# Editing an antibody against a bacterial DUF3124 protein

The target was a bacterial protein containing DUF3124, a domain of unknown function. Its binding site combined strands, loops and a little helix, with a lysine-rich stretch, several acidic residues and some nonpolar side chains. The binder was an antibody Fv.

Target sequence, possibly one domain of the protein: MFVFTIFLCITSDYAFSEVSLRKEQTVYVPAYPHVFMGPRGTVFDLTITLIVRNTDLKKPITVTSVEYYDTGGKLAKKFLASPLKLNPMASTHILITEKDSSGGIGANFIVRWKAETEVNAPIIESVMIGGRSGQGISFIGVGQEIKE

Starting Fv: VH: DVQLQESGPSLVKPSQTLSLTCSVTGDSVDKGPWSWIRKFPGNRLEYMGYVFDEENLHYNPSLKSRISITRDTSKNQYYLDLNSVTTEDTATYYCANRYSYYWGQGTLVTVSA VL: DIVLTQSPATLSVTPGNSVSLSCRASQSVDFNLHWYQQKSHESPRLLIKYAQLRLSGIPSRFRGRGRGTRFRLSINSVETEDFGMYFCQQRKQDQITFGGGTKLEIK

Predicted complex (target, then binder):
């Protein structure tokens, strides 16, 4: 009595999705300039650091745009005046401070990048950190590739 | 740090077009939306609108038939044009970023014959 | 448009005493209510964003609270530098609106 295992095909799909080669991407990154905290749901302010990391050991990428959208989906700010080259293993960051009050809990970044040839896809994520006397939170907004 | 400076006439006759310039330093006009706000005698503030680009802009509905906000990225300036002014348009006009964190000094514009 | 009603129109106070300024919205703005101060011969200055978040450099005697349609700005132990106009602003809609203002003056 022969048992055929379908198990192997599913395992291959999950493993392959962790490593991607791309020539370009558009990446959505969640951003949280504040959250609600405590039993009354009061507003808790967060600093946002968007980080783009070129993970390729040999090839540069070019970040062509970084856009910030508010909770209503309206364009709130563009961060690059011109495309930015990231050498292999280099990174860049964008800081959202209290001076920018355009976002809300549904804010986000749209990051676009390209390369001359296929490269390891960069790591693109936001880091939210907030602290007040006796309370602190930190978490990451993971970038998600989207199609234009 | 970002600085905004209004310039233009201080006196405009009724029925004419009020034209103001905002000069921006410390940031690019291309990077973010920029707005005009006015304060009437009696301290009432009115948000007039903002411009990001030709596809992303907003005008106060009460002014929509008369207002135009435009930009010139090469000069790093943006502009207010308000048509067909009356004495009721007498106010201090401020340039500001969209969410009003950076403000210019303000310029008083008087509309009178 | 969302109408913001500030009260009182004028508030006279002796320095050292505490005050509370009111802002009421015609419909819910959730936390999207912001407070500005404007002193004589100055441009408006943002004090508090999102009803409760005090910006750096703003003294701790300023405190905002509220959600939805009813908001207050408190100033504990008013100092002489605090006199001037106070405006609330909503950013819930594209058409940003301001309240009519409260003048804080010396008694």
């Amino acid at each position: 009595m022969f048992v055929f295992t379908i198990f192997l095909c599913i395992t291959s799909d999950y493993a392959f999705s962790e490593v991607s080669l791309r020539k370009e991407q558009t990446v959505y990154v969640p951003a949280y300039p504040h959250v609600f905290m405590g039993p009354r749901g009061t507003v808790f302010d967060l600093t946002i650091t968007l980080i783009v990391r070129n993970t390729d050991l040999k090839k540069p990428i070019t970040v062509t745009s970084v856009e910030y959208y508010d909770t209503g989906g309206k364009l709130a700010k563009k961060f690059l005046a011109s495309p930015l080259k990231l050498n292999p293993m280099a990174s860049t960051h964008i800081l959202i401070t209290e001076k920018d009050s355009s976002g809300g809990i549904g804010a986000n970044f749209i990051v676009r990048w390209k390369a001359e040839t296929e490269v390891n896809a960069p790591i693109i994520e936001s880091v939210m950190i907030g602290g007040r006397s006796g309370q602190g939170i930190s978490f990451i907004g993971v970038g998600q590739e989207i199609k234009e | 740090d970002v600085q905004l400076q209004e310039s233009g006439p201080s006196l405009v006759k009724p029925s004419q077009t009020l034209s103001l310039t905002c000069s921006v330093t410390g940031d690019s006009v291309d990077k973010g939306p920029w707005s005009w706000i006015r304060k009437f005698p009696g301290n009432r503030l009115e948000y007039m609108g903002y411009v990001f680009d030709e596809e992303n802009l907003h005008y106060n509905p009460s002014l929509k038939s008369r207002i135009s906000i435009t930009r010139d990225t090469s000069k790093n300036q943006y502009y207010l044009d308000l048509n067909s002014v009356t004495t009721e348009d007498t106010a201090t006009y401020y340039c500001a970023n969209r969410y009003s964190y950076y403000w210019g000094q303000g310029t008083l514009v008087t509309v009178s014959a | 448009d969302i109408v913001l009603t500030q009260s009182p129109a004028t508030l006279s106070v002796t320095p050292g005493n505490s005050v509370s300024l009111s802002c009421r919205a015609s419909q819910s703005v959730d936390f999207n209510l912001h407070w500005y101060q404007q002193k004589s011969h100055e441009s408006p200055r943002l004090l508090i964003k999102y009803a409760q978040l005090r910006l750096s450099g703003i003294p701790s005697r300023f405190r905002g609270r509220g959600r939805g349609t009813r908001f207050r700005l408190s100033i504990n132990s008013v100092e002489t530098e605090d006199f001037g106009m106070y405006f609330c602003q909503q950013r819930k809609q594209d058409q940003i609106t301001f309240g009519g203002g409260t003048k804080l003056e010396i008694k």

Numbering runs sequentially along each chain and follows no antibody scheme. All structures and binding outcomes here were computed, and none was tested by experiment. Each design was built on and compared with the baseline, the best design up to that point.

## Design 1: heavy-chain K31L

Heavy-chain K31L, in CDR-H1, improved predicted binding. Lysine had packed against target Lys78 and Ala81 and formed a backbone hydrogen bond with Lys78. Leucine kept these contacts and also reached Phe79 and Leu80. It probably suited this nonpolar patch better, while removing a positive charge near the target's lysines. This design became the baseline.

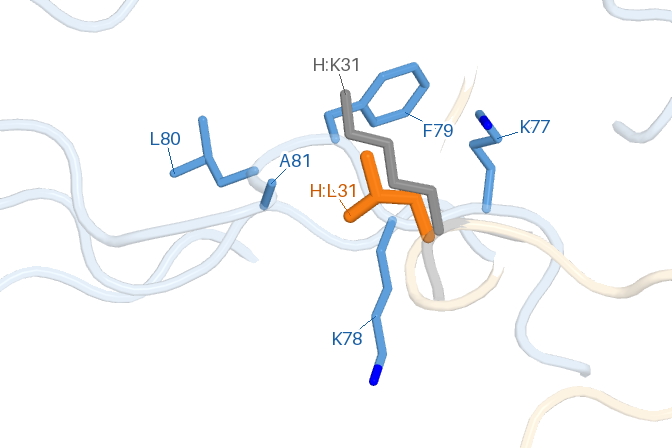
Heavy-chain K31L near target Lys77 to Ala81, with the old side chain gray, the new one orange and target residues blue. The close-ups each come from a single predicted structure, whose polar contacts are dashed; the description keeps to bonds found in a majority of the models.

## Design 2: heavy-chain G32R and F52Y

With heavy-chain G32R and F52Y, computed binding went down sharply. Gly32 had only grazed target Lys77. Arginine formed a salt bridge with target Asp100 but crowded its positive charge against Lys77, which lost its salt bridge to heavy-chain Asp27. In CDR-H2, Tyr52 gained a hydrogen bond to target Lys78 but lost phenylalanine's packing on Ala76 and Lys77. Both repulsion and poorer packing may have contributed.

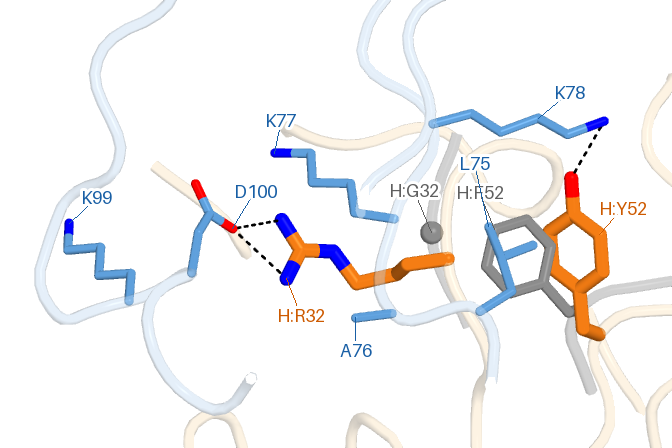
Heavy-chain G32R and F52Y with target Leu75 to Lys78, Lys99 and Asp100.

## Design 3: heavy-chain L31F and R98M

Heavy-chain L31F and R98M were expected to reduce affinity greatly. The complex could not be modelled reliably, so the new contacts were unknown. In CDR-H3, Arg98 had made a salt bridge with target Asp70 and a hydrogen bond to the Leu75 backbone. Methionine's side chain could supply neither, although the bulkier Phe31 may also have mattered.

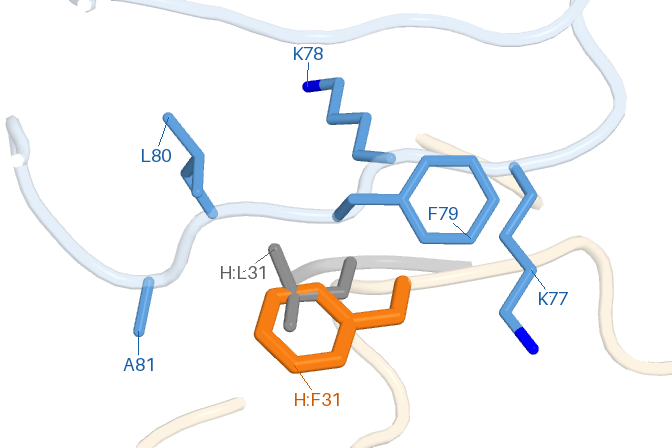
Heavy-chain L31F beside target Lys77 to Ala81.

## Design 4: light-chain F31L and Q52V

Light-chain F31L and Q52V left predicted binding about unchanged. In CDR-L1, leucine packed on target Phe36 and Val43 as phenylalanine had. In CDR-L2, valine kept glutamine's packing on Val43 but lost its hydrogen bond to that residue's backbone, suggesting the bond was dispensable. Neither edit was kept.

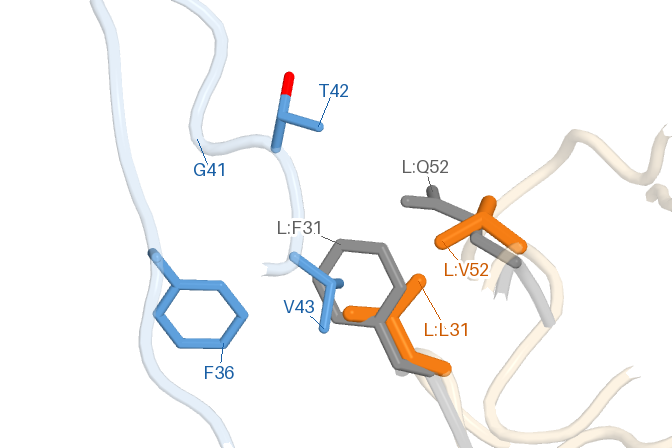
Light-chain F31L and Q52V near target Phe36, Gly41, Thr42 and Val43.

## Design 5: heavy-chain D27L and light-chain Y50N

Predicted affinity fell with heavy-chain D27L and light-chain Y50N. Leu27 lost aspartate's salt bridge to target Lys77. In CDR-L2, Tyr50 had packed on target His34 and hydrogen-bonded to the backbone of Ser101 and Gly103, whereas the shorter asparagine only brushed the surface. Either loss could have explained the drop.

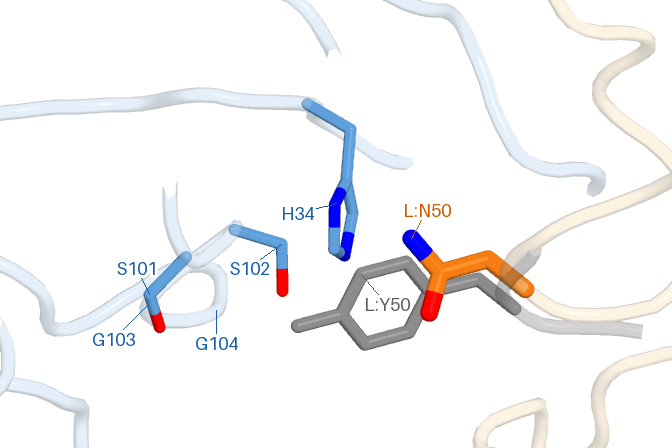
Light-chain Y50N with target His34 and Ser101 to Gly104.

## Design 6: light-chain F31D and Y50S

Light-chain F31D and Y50S were expected to hurt binding. Asp31 hydrogen-bonded to target His34 but gave up the packing on Phe36 and Val43. Ser50 hardly reached His34 and lost tyrosine's backbone hydrogen bonds. Small polar residues apparently could not replace the two rings.

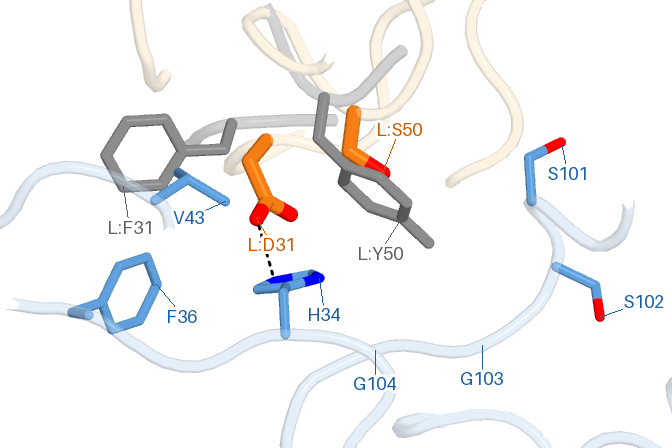
Light-chain F31D and Y50S near target His34, Phe36, Val43 and Ser101 to Gly104.

## Design 7: light-chain D94P

Light-chain D94P, in CDR-L3, made little difference to computed binding. Aspartate had formed a salt bridge with target Lys74, and proline made no lasting contact. The bridge seemed to contribute little, as is common when water competes for the charges. The baseline kept Asp94.

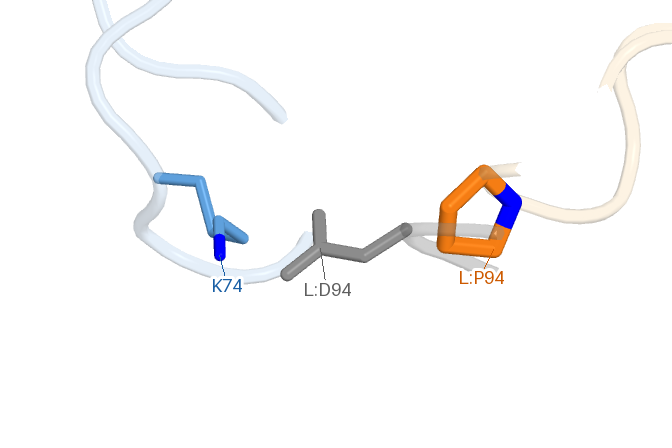
Light-chain D94P beside target Lys74.

## Design 8: light-chain K49Y and L53I

After light-chain K49Y and L53I, predicted affinity stayed about level. Framework Lys49 had made a salt bridge with target Asp45 and a hydrogen bond to the Glu98 backbone. Tyrosine instead packed on and hydrogen-bonded to His34, still touching Ser101. In CDR-L2, Ile53 kept leucine's contact with target Val43 but traded Asp45 for His34. Gains and losses may have cancelled, and the baseline stood.

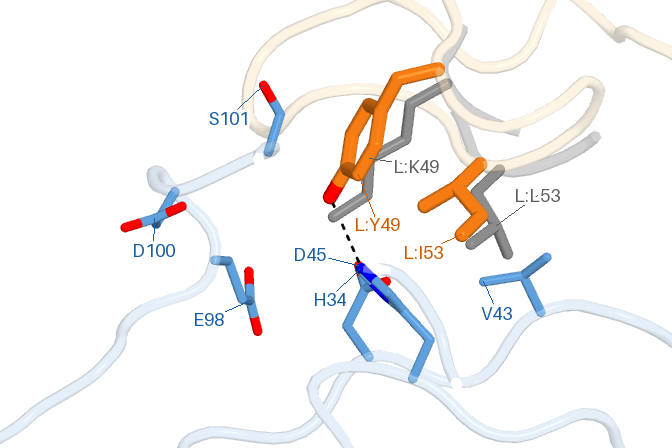
Light-chain K49Y and L53I near target His34, Val43, Asp45, Glu98 and Ser101, with the old binder laid onto the new pose.

## Design 9: heavy-chain D27E and light-chain Q52G

Predicted binding was essentially unchanged by heavy-chain D27E and light-chain Q52G. Glutamate preserved the salt bridge to target Lys77, so either acid appeared to serve. Glycine gave up glutamine's contacts with target Val43, again suggesting that light-chain position 52 mattered little. Neither edit was retained.

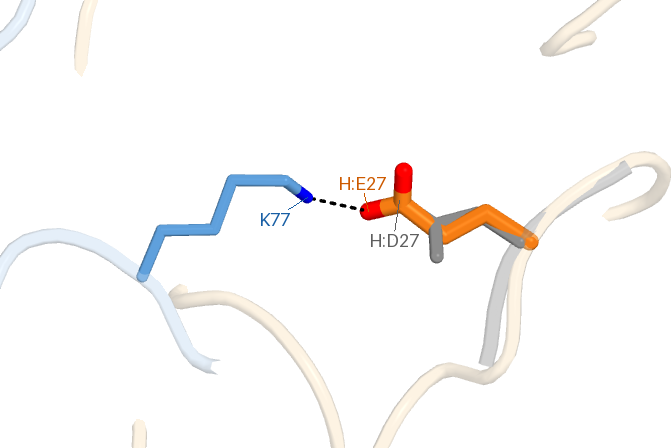
Heavy-chain D27E beside target Lys77.

## Design 10: light-chain F31Y and D94E

Light-chain F31Y and D94E were expected to enhance affinity. Tyrosine kept phenylalanine's packing on target Phe36 and Val43 and added packing and a hydrogen bond with His34. Glu94 maintained the salt bridge to target Lys74. Combining a nonpolar ring with a hydroxyl was a plausible source of the gain, but the edits were not tested separately. Both entered the baseline.

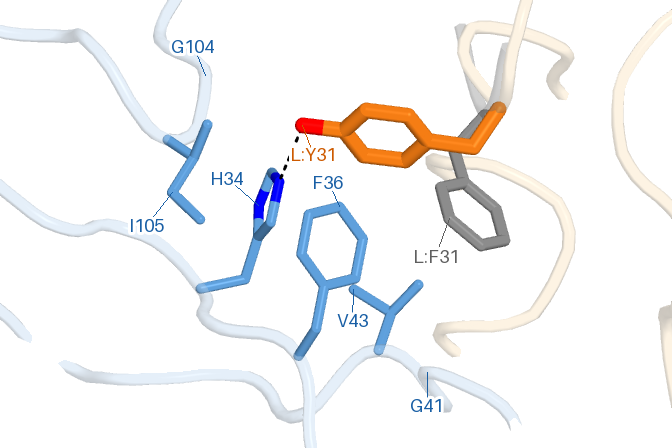
Light-chain F31Y among target His34, Phe36, Gly41, Val43, Gly104 and Ile105.

## Design 11: heavy-chain Y101W and light-chain Y31R

Heavy-chain Y101W and light-chain Y31R lowered predicted affinity. In CDR-H3, tryptophan packed on target Lys99 as tyrosine had, though heavy-chain Asp1 lost its salt bridge to that lysine. Arg31 still touched target Phe36 and hydrogen-bonded to the Gly41 backbone, but left His34 and Val43. Those lost contacts may have outweighed the new bond.

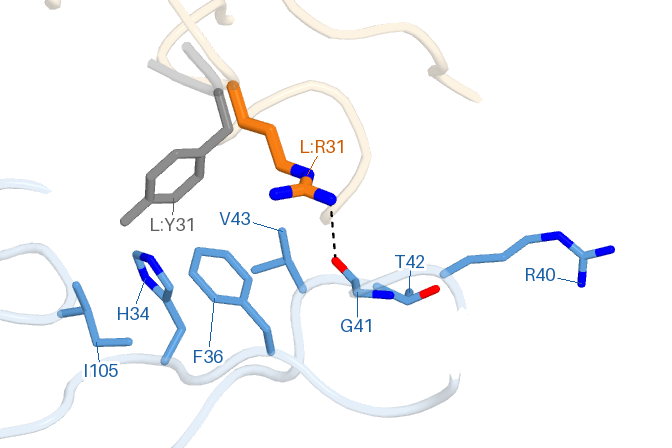
Light-chain Y31R with target His34, Phe36, Arg40 to Val43 and Ile105.

## Design 12: light-chain L55A

Computed binding held roughly steady with light-chain L55A, in CDR-L2. Alanine lost leucine's packing on target Glu98. Meanwhile the heavy chain lost contacts with target Lys99 and Leu75 and gained others with Lys74, Ala76 and Asp100, perhaps compensating. The edit was not carried forward.

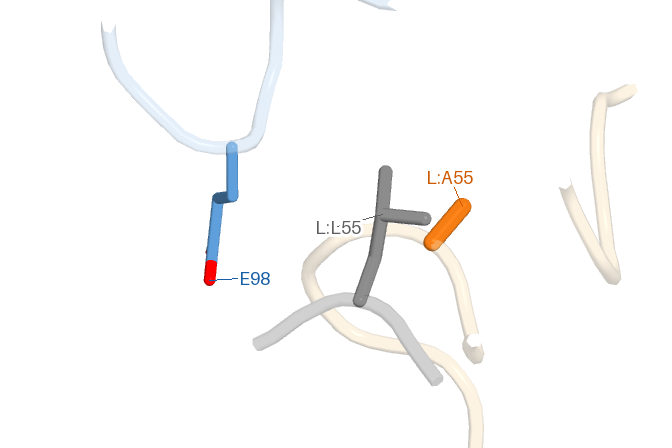
Light-chain L55A beside target Glu98.

## Design 13: heavy-chain D53N

Heavy-chain D53N, in CDR-H2, was expected neither to help nor to hurt. Aspartate had only skimmed target Lys78, and asparagine made no persistent contact, so this charge probably did little. Heavy-chain Asp1 also lost its bridge to target Lys99 without evident cost. The baseline stayed the same.

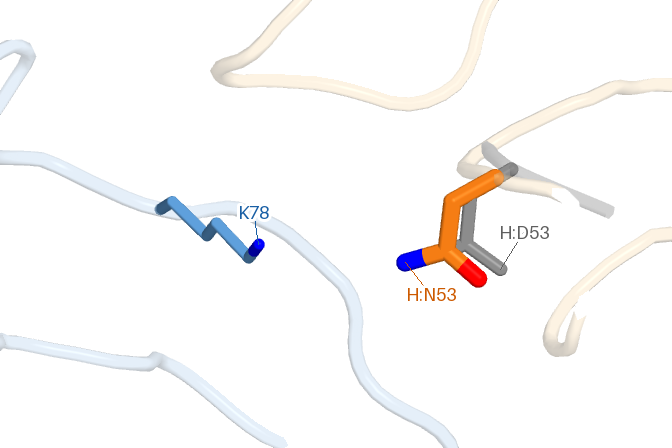
Heavy-chain D53N near target Lys78.

## Design 14: heavy-chain D27Q and L31Y

Predicted binding was reduced by heavy-chain D27Q and L31Y. Neutral glutamine lost the salt bridge to target Lys77. Tyr31 kept leucine's contacts and added a hydrogen bond to the target's Ala81 backbone, while heavy-chain Arg98 lost its bond to target Leu75. As in design 5, the decline accompanied removal of the acid at position 27, though a second edit again clouded the cause.

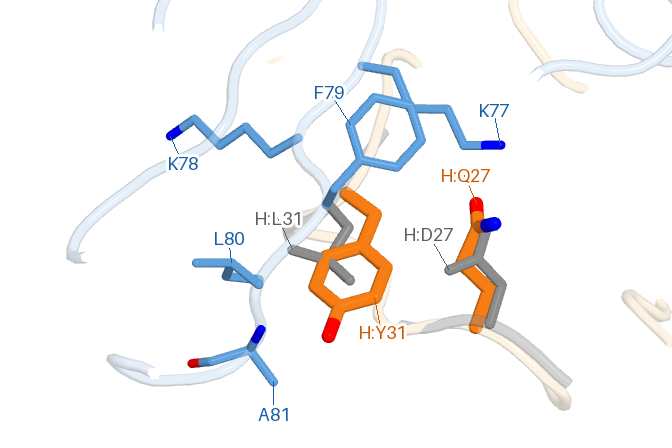
Heavy-chain D27Q and L31Y beside target Lys77 to Ala81.

## Design 15: heavy-chain P33I and light-chain L53E

With heavy-chain P33I and light-chain L53E, predicted affinity fell steeply. No dependable pose emerged, leaving the cause uncertain. Pro33 had packed on target Ala76 and may have held CDR-H1 in shape. Leu53 had packed on target Val43 and Asp45, where glutamate could have met a like charge.

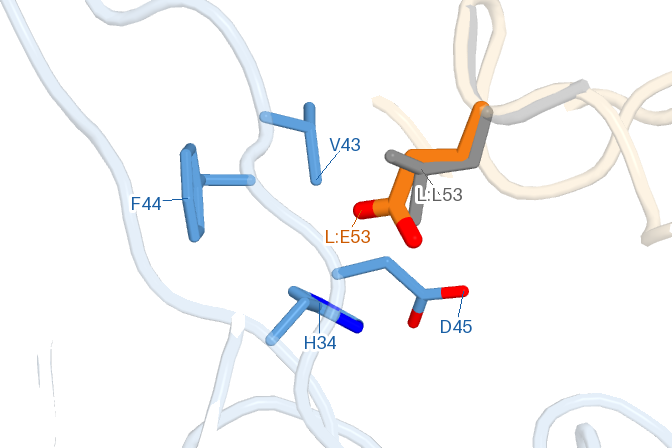
Light-chain L53E near target His34 and Val43 to Asp45, with the variant laid onto the earlier design's pose.

## Design 16: heavy-chain G32N and light-chain L55V

Computed binding went up with heavy-chain G32N and light-chain L55V. Where glycine had scarcely touched target Lys77, asparagine hydrogen-bonded to it, without the positive charge arginine had brought. Valine kept leucine's packing on target Glu98. CDR-H3 gained packing on target Lys74, Ala76 and Lys99, while light-chain Lys49 and Tyr50 lost some polar contacts. The new hydrogen bond may have helped, but neither edit was isolated. Both were kept.

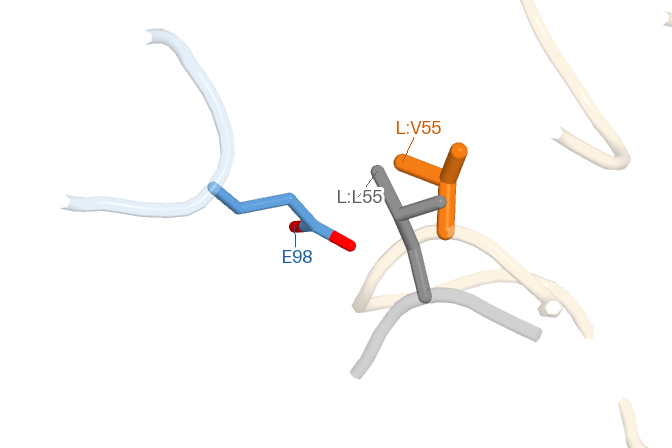
Light-chain L55V beside target Glu98.

## The resulting antibody

Design 16 was the best overall, with a confidently modelled interface and far better predicted binding than the start. It carried heavy-chain K31L and G32N and light-chain F31Y, L55V and D94E.

Final Fv: VH: DVQLQESGPSLVKPSQTLSLTCSVTGDSVDLNPWSWIRKFPGNRLEYMGYVFDEENLHYNPSLKSRISITRDTSKNQYYLDLNSVTTEDTATYYCANRYSYYWGQGTLVTVSA VL: DIVLTQSPATLSVTPGNSVSLSCRASQSVDYNLHWYQQKSHESPRLLIKYAQLRVSGIPSRFRGRGRGTRFRLSINSVETEDFGMYFCQQRKQEQITFGGGTKLEIK

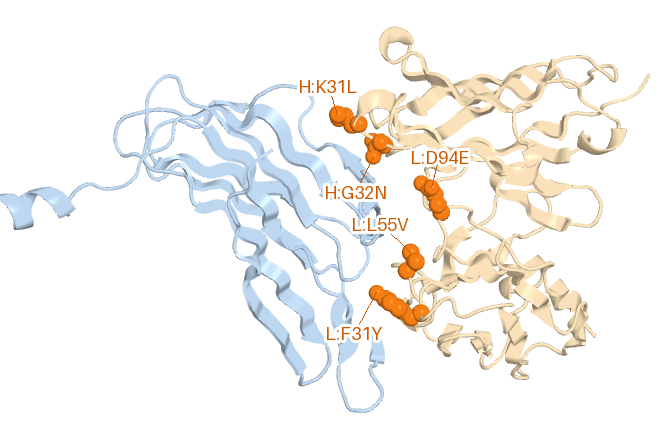
The whole final complex, with the target pale blue, the binder pale orange and side chains that differ from the start shown as orange spheres.

## What this target wants from a binder

Along the target's stretch from Asp70 to Ala81, the predictions favored leucine at heavy-chain 31, the only gain traced to a single edit. They also favored an acid at heavy-chain 27 and neutral, polar asparagine at 32, both facing target Lys77. The best design retained heavy-chain Pro33 and Phe52 for packing and Arg98 for pairing with target Asp70.

Around target His34, Phe36 and Val43, the predictions favored light-chain tyrosines at 31 and 50, which both packed and hydrogen-bonded, and a nonpolar residue at 53. Light-chain 52, 55 and 94 and heavy-chain 53 appeared tolerant.

The predictions argued against positive charge beside target Lys77, an acid beside target Asp45, small polar replacements for the light-chain rings, and loss of heavy-chain Arg98 or Pro33. Each of these cautions came from paired edits, so the cost of any one change remained an inference.